User: The target is a DUF5947 family protein from Solirubrobacter: MPGASSGLMRLAQRSTVEREAALEHCELCGTPIPADHRHVLELATRDVKCACRPCGLLFERSDRMKLIPGDVRRVGDIDLGLPVEIVFCVRINGATKAFYPSPVGPTESLLAVDPGVELADDVEALLVNRGHAWIVGIDVCFALVGVVRTHWRGLTGGAEVRRELDTFFAGLDRRSRG

The starting design is a 73-residue minibinder: QREEILEFFRKYQRLFRRILRDEWGASDEEIRRVERFFDKLIELAEATEDDELTARLFQEALNAMLYIAFFKN

Where do they meet?

Expert: The binder's second and third helices lie against the target's loop from Asp79 to Glu85, its strands and loops from Tyr100 to Ala112, and its helix-and-loop region from Val148 to Leu165. Residues numbered 73 or lower here are the binder's, and higher ones are the target's. All structures and binding effects are computed, not measured.

User: The first step is L44Q. In helix 2, Leu44 only grazes the target's Leu110 and Leu111. What's the binding verdict?

Expert: Unfavorable: weaker predicted binding. Gln44 grazes the same leucines, but a polar amide probably suits these oily neighbors less well. Leu44 stays.

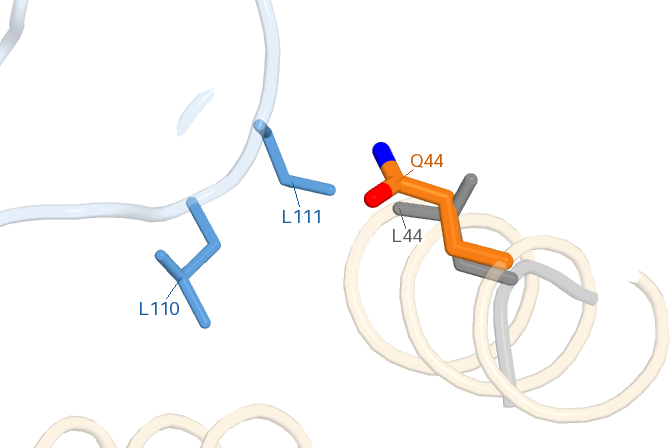
L44Q near target Leu110 and Leu111, with the old side chain gray, the new one orange and target residues blue. In every panel, a dashed line is a polar contact in that particular model; the discussion ignores those that don't recur across predictions.

User: Next come R56I and Y67K, in helix 3. Arg56 rests on target Leu110, while Tyr67 lies against Val84, Tyr100 and Ser102 and hydrogen-bonds to Ser102 and Thr107. What does the pair do to binding?

Expert: It greatly weakens predicted binding, leaving no reliable placement for the binder, so both are dropped. Burying lysine's charge may be costly, but the two mutations' effects can't be separated.

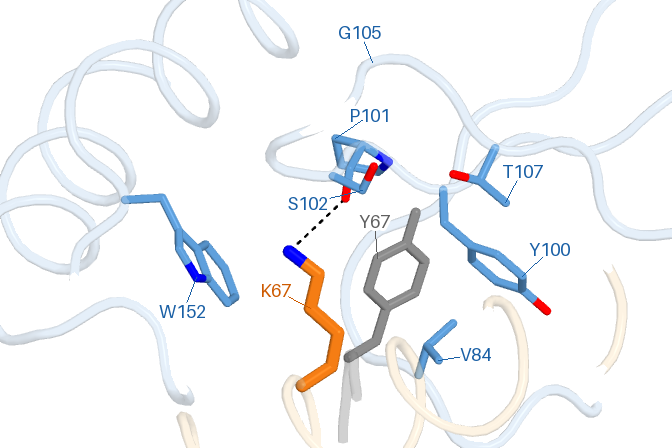
Y67K with target Val84, Tyr100, Ser102 and Thr107.

User: Leu57, in helix 3, sits against target Leu110. Does the L57F variant lose affinity?

Expert: Yes, predicted affinity falls, and Leu57 stays. Phe57 still meets Leu110, and Tyr67 gains a hydrogen bond to Pro101's backbone, so the contacts don't explain the loss. The ring may be too bulky.

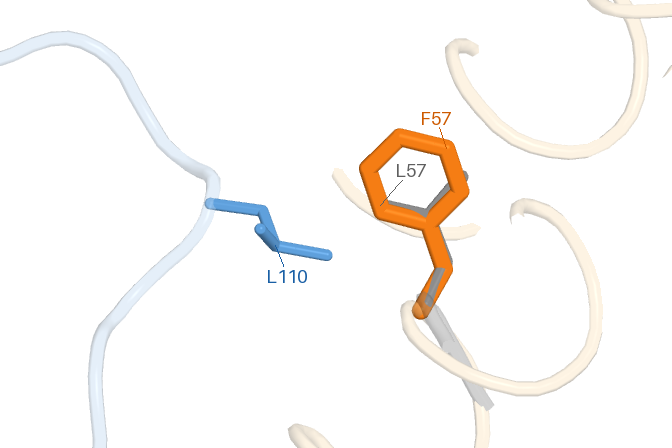
L57F beside target Leu110.

User: Arg33, in helix 2, forms a salt bridge with target Asp79 and a hydrogen bond to Leu82's backbone. Does R33E sacrifice binding strength?

Expert: Yes, predicted strength drops sharply, and no dependable complex emerges. Glutamate would likely repel Asp79 and cannot donate that hydrogen bond. Arg33 stays.

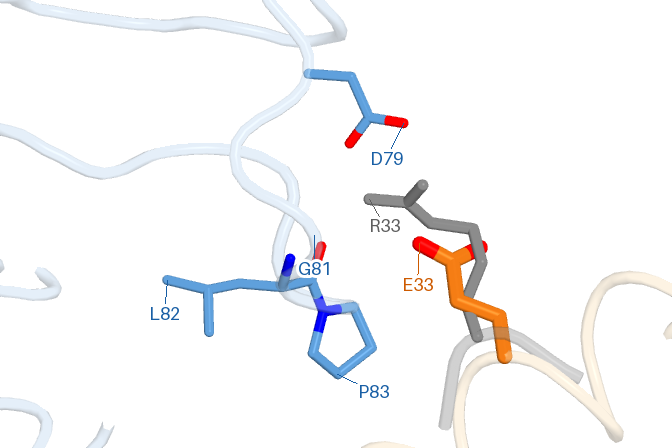
R33E with target Asp79 and Leu82.

User: Back to Leu57, against target Leu110. Give me a call on L57A: keep, cut, or indifferent?

Expert: Indifferent; predicted binding is flat, so the working design stands. Ala57 hardly reaches Leu110, but the binder's Leu44 and Leu53 close in on it, perhaps compensating. This position seems to tolerate shrinking better than growing.

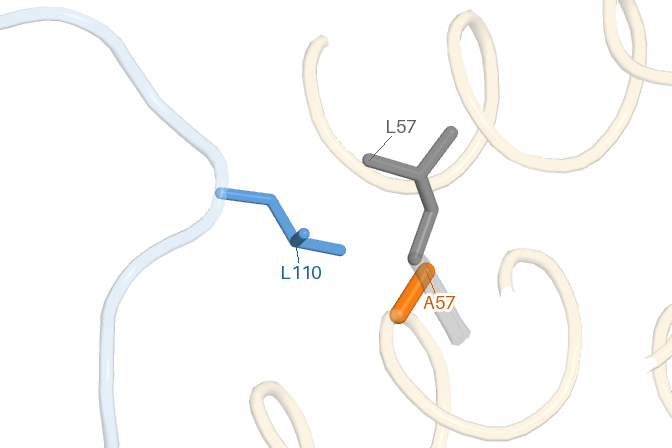
L57A beside target Leu110.

User: Glu60, in helix 3, nestles against target Tyr100 and Ser109, hydrogen-bonding to both and to Leu110's backbone. Is E60A harmful or helpful?

Expert: Very harmful, the prediction suggests, and it is discarded. The binder has no convincing position, probably because alanine's methyl group can make none of those hydrogen bonds.

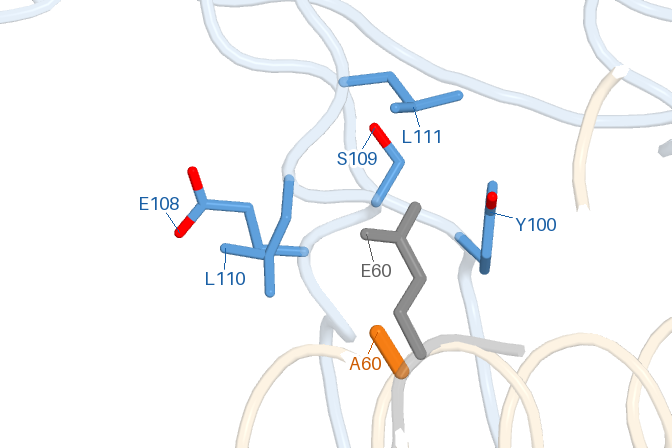
E60A with target Tyr100, Ser109 and Leu110.

User: Lys40, in helix 2, leans on target Leu111. What's the verdict on K40R?

Expert: Favorable: stronger predicted binding, so K40R enters the working design. Arg40 keeps the Leu111 contact and adds a hydrogen bond to Ala112's backbone, likely thanks to its longer reach and extra donors. Tyr67 loses its bond to Ser102, apparently an affordable trade.

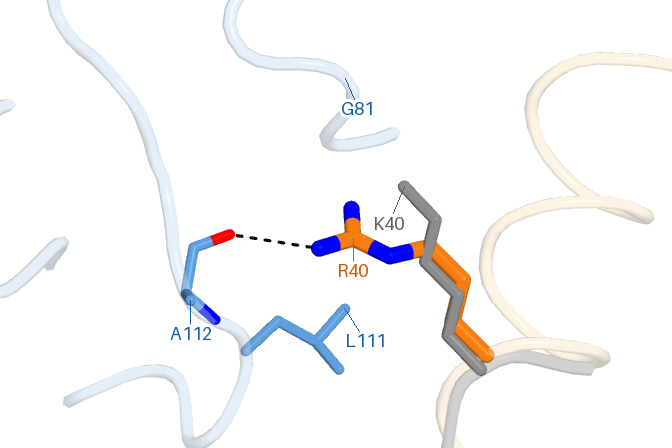
K40R with target Leu111 and Ala112.

User: Asn63, in helix 3, just brushes target Thr107. What does N63I do to binding?

Expert: It strengthens predicted binding and is carried forward. Ile63 packs against Thr107, whose methyl group plausibly suits a nonpolar partner. Tyr67 also gains contact with Pro101 and Trp152 and a hydrogen bond to Pro101's backbone, which may contribute.

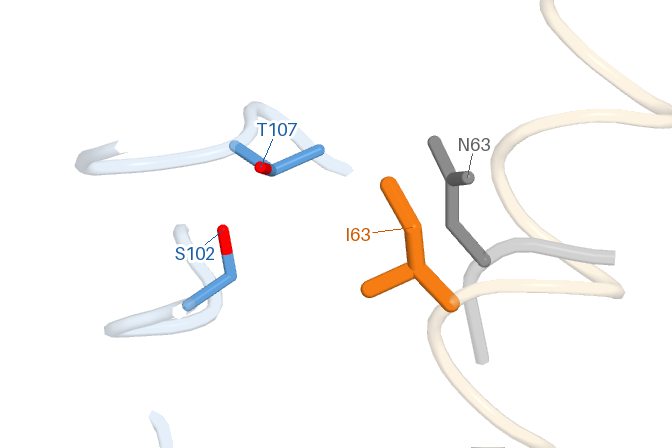
N63I with target Ser102 and Thr107.

User: Now L53M and F71D, in helix 3. Leu53 skims target Leu110, and Phe71 lies on Glu85, Ile86 and Arg130. Does this variant lose affinity?

Expert: No, it gains predicted affinity, and both join the working design. Met53 still only skims Leu110. Asp71 sits against Glu85 and hydrogen-bonds to its backbone, though this brings two negative charges close. The new bond may outweigh the repulsion, but neither mutation can be credited alone.

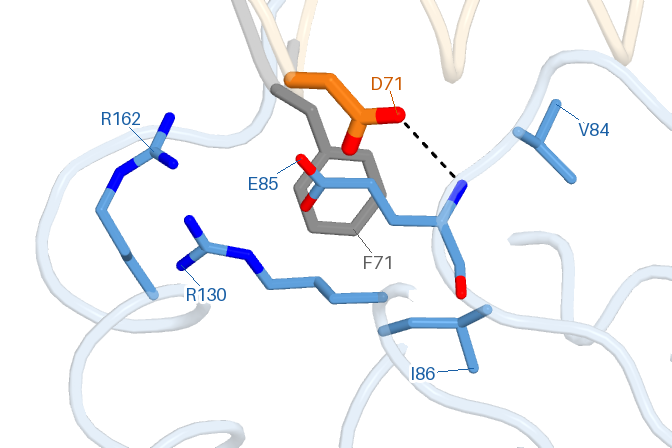
F71D with target Glu85, Ile86 and Arg130.

User: Glu43, in helix 2, has no steady target contact, and Asn73, at the binder's tail, brushes target Arg162. Do E43S and N73Q sacrifice binding strength?

Expert: No, predicted strength is preserved, and neither is adopted. Ser43 stays clear of the target, and Gln73 brushes Thr156 instead. Leu66 loses contact with Pro103 and Trp152, and Phe70 loses a backbone hydrogen bond to Arg162, at no evident cost.

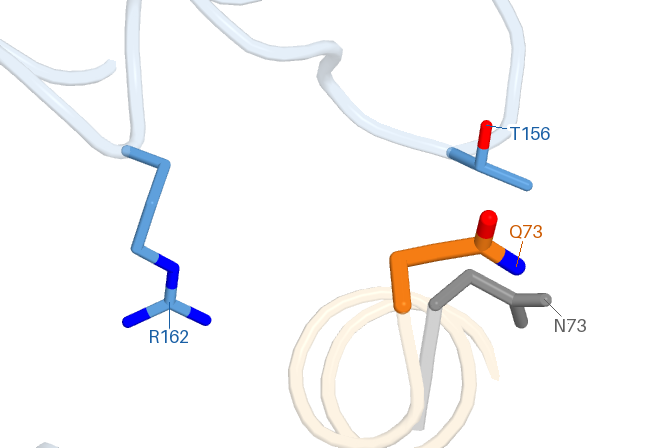
N73Q with target Thr156 and Arg162.

User: Leu41, in helix 2, presses on target Leu111, and Glu60 bonds to Tyr100, Ser109 and Leu110. Your call on L41I with E60N?

Expert: Cut; predicted binding worsens. Ile41 still meets Leu111. Asn60 bonds to the backbones of Glu108 and Leu110 but not to Tyr100 or Ser109, while Arg40 and Asp71 lose their bonds to the target backbone. Asparagine may be an incomplete stand-in for the longer, charged glutamate, though L41I could share the blame.

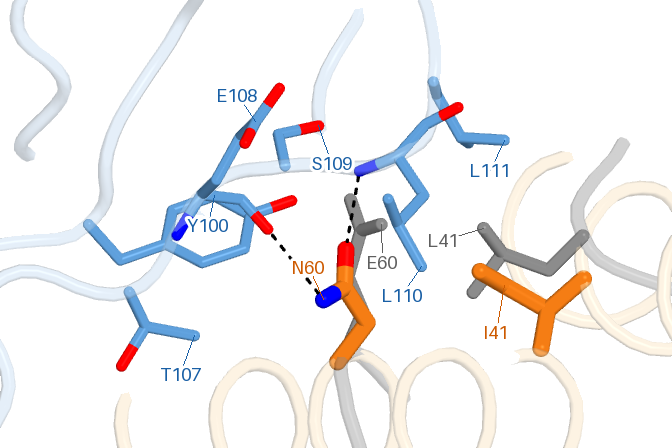
E60N and L41I with target Tyr100, Glu108, Ser109, Leu110 and Leu111.

User: Neither Arg18, in helix 1, nor Asp50, in a loop, steadily touches the target. Are R18E and D50S harmful or helpful?

Expert: Neither, by prediction, so the working design is unchanged. Met53 settles against Leu110, but both new residues stay off the interface, presumably why their charges matter little.

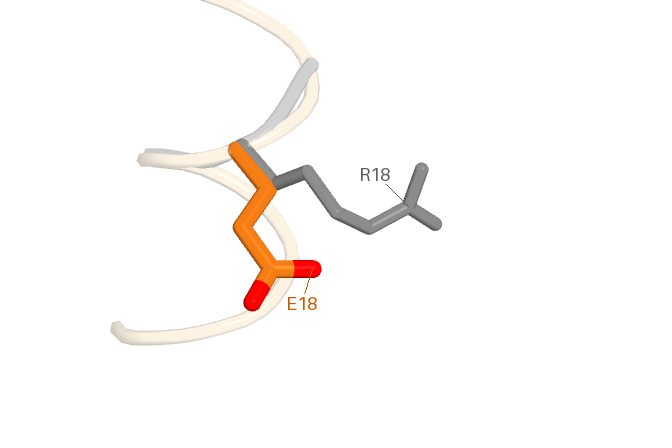
R18E, with no target residue close enough to draw.

User: Leu41 presses on target Leu111, and Leu66, in helix 3, on Pro103, Trp152 and Leu155. What's the verdict on L41F with L66A?

Expert: Unfavorable: much weaker predicted binding, so both are dropped. Phe41 still meets Leu111, but Ala66 barely reaches Trp152 and Leu155. A few contacts form elsewhere, while the Arg33 salt bridge, Arg40's bond to Ala112 and Phe37's contact with Leu111 disappear. Crowding at 41, a hollow at 66, or both may be shifting the binder.

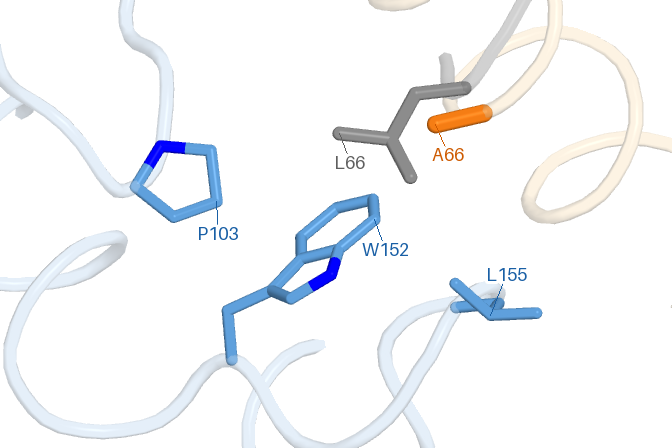
L66A with target Pro103, Trp152 and Leu155.

User: Glu30, in helix 2, makes no lasting target contact. What does E30Q do to binding?

Expert: Nothing notable; predicted binding holds steady, and Glu30 stays. Gln30 finds no partner either, so the charge seems unimportant here.

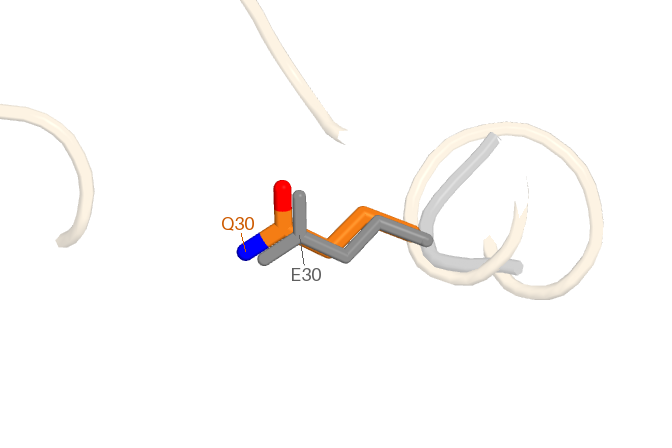
E30Q, with no target residue near enough to show.

User: Leu15, in helix 1, is also off the interface. Does the L15A variant lose affinity?

Expert: No, predicted affinity is preserved, and the working design stands. Met53 moves against Leu110, but Ala15 remains away from the target, which probably explains the indifference.

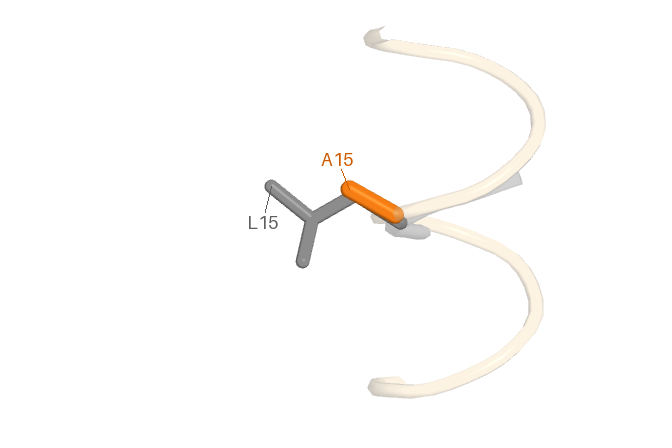
L15A, with no target residue within drawing range.

User: Tyr67 now lies against target Val84, Pro101, Ser102 and Trp152, and bonds to Pro101's backbone. Does Y67V sacrifice binding strength?

Expert: No, predicted strength is about the same, though Tyr67 is retained. Val67 touches Val84, Tyr100 and Ser102, and the binder's Ala64 takes up packing on Tyr100 from Glu60 and Ile63. A smaller nonpolar side chain apparently suffices, without the ring or hydroxyl.

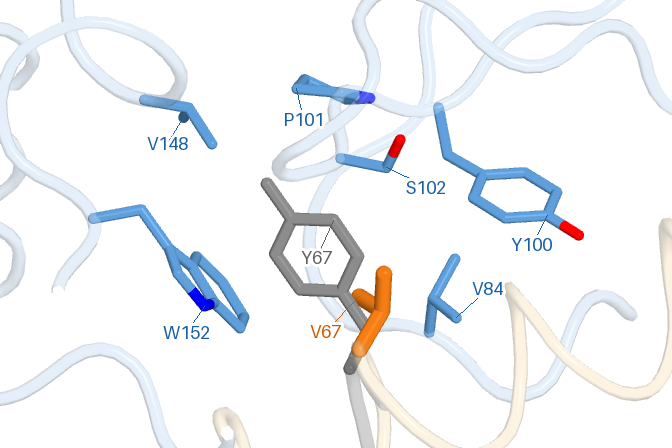
Y67V with target Val84, Tyr100, Pro101, Ser102 and Trp152.

User: Glu60 still bonds to target Tyr100, Ser109 and Leu110. Keep, cut, or indifferent on E60M?

Expert: Cut; predicted binding worsens greatly, with no trustworthy bound arrangement. Methionine is about as long as glutamate yet fares badly like alanine, suggesting that the polar tip is what counts.

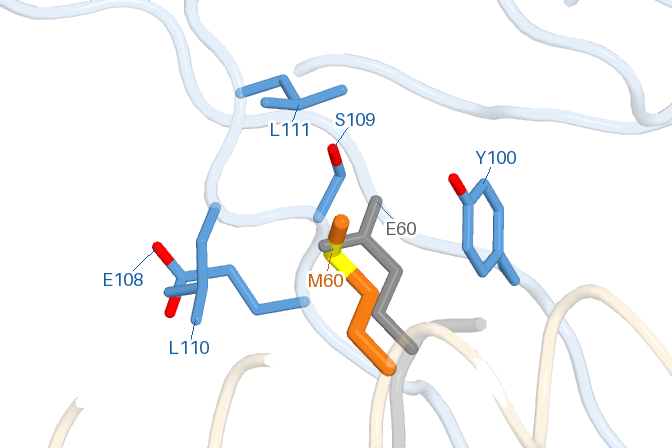
E60M with target Tyr100, Ser109 and Leu110.

User: Which design comes out best?

Expert: The working design with K40R, N63I, L53M and F71D, which has a confidently modelled interface and is predicted to bind far better than the start: QREEILEFFRKYQRLFRRILRDEWGASDEEIRRVERFFDRLIELAEATEDDEMTARLFQEALIAMLYIAFDKN

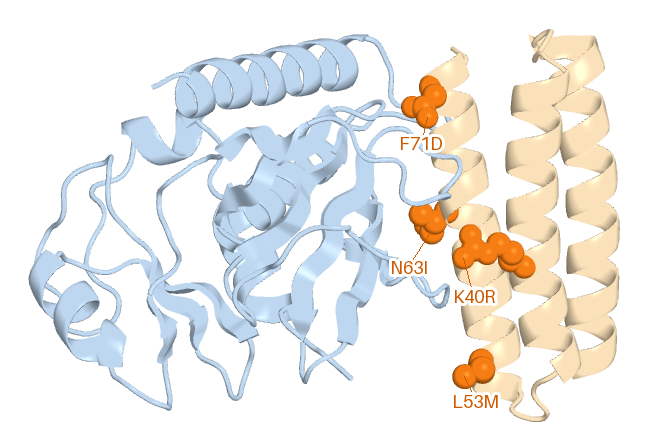
The final complex, with the target pale blue, the binder pale orange and side chains that differ from the start as orange spheres.

User: So what does this target want from a binder?

Expert: The predictions favor two polar anchors on the binder: Arg33 facing target Asp79, and Glu60 bonding to Tyr100, Ser109 and Leu110. They also favor arginine at 40, reaching Ala112's backbone, and nonpolar isoleucine at 63, against Thr107. Met53 and Asp71 are supported only as a pair.

Between these, the predictions favor well-fitted nonpolar packing: leucine at 44, leucine or alanine at 57, and tyrosine or valine at 67. Leu41, Arg56 and Leu66 seem safest kept, although each is changed only alongside another mutation. Phe37, Ile68 and Phe70 also pack against the target but go untested. The changes at 15, 18, 30, 43, 50 and 73 matter little.

The predictions argue against reversing the charge at 33, putting a nonpolar residue at 60, placing glutamine at 44 or adding an aromatic ring at 57.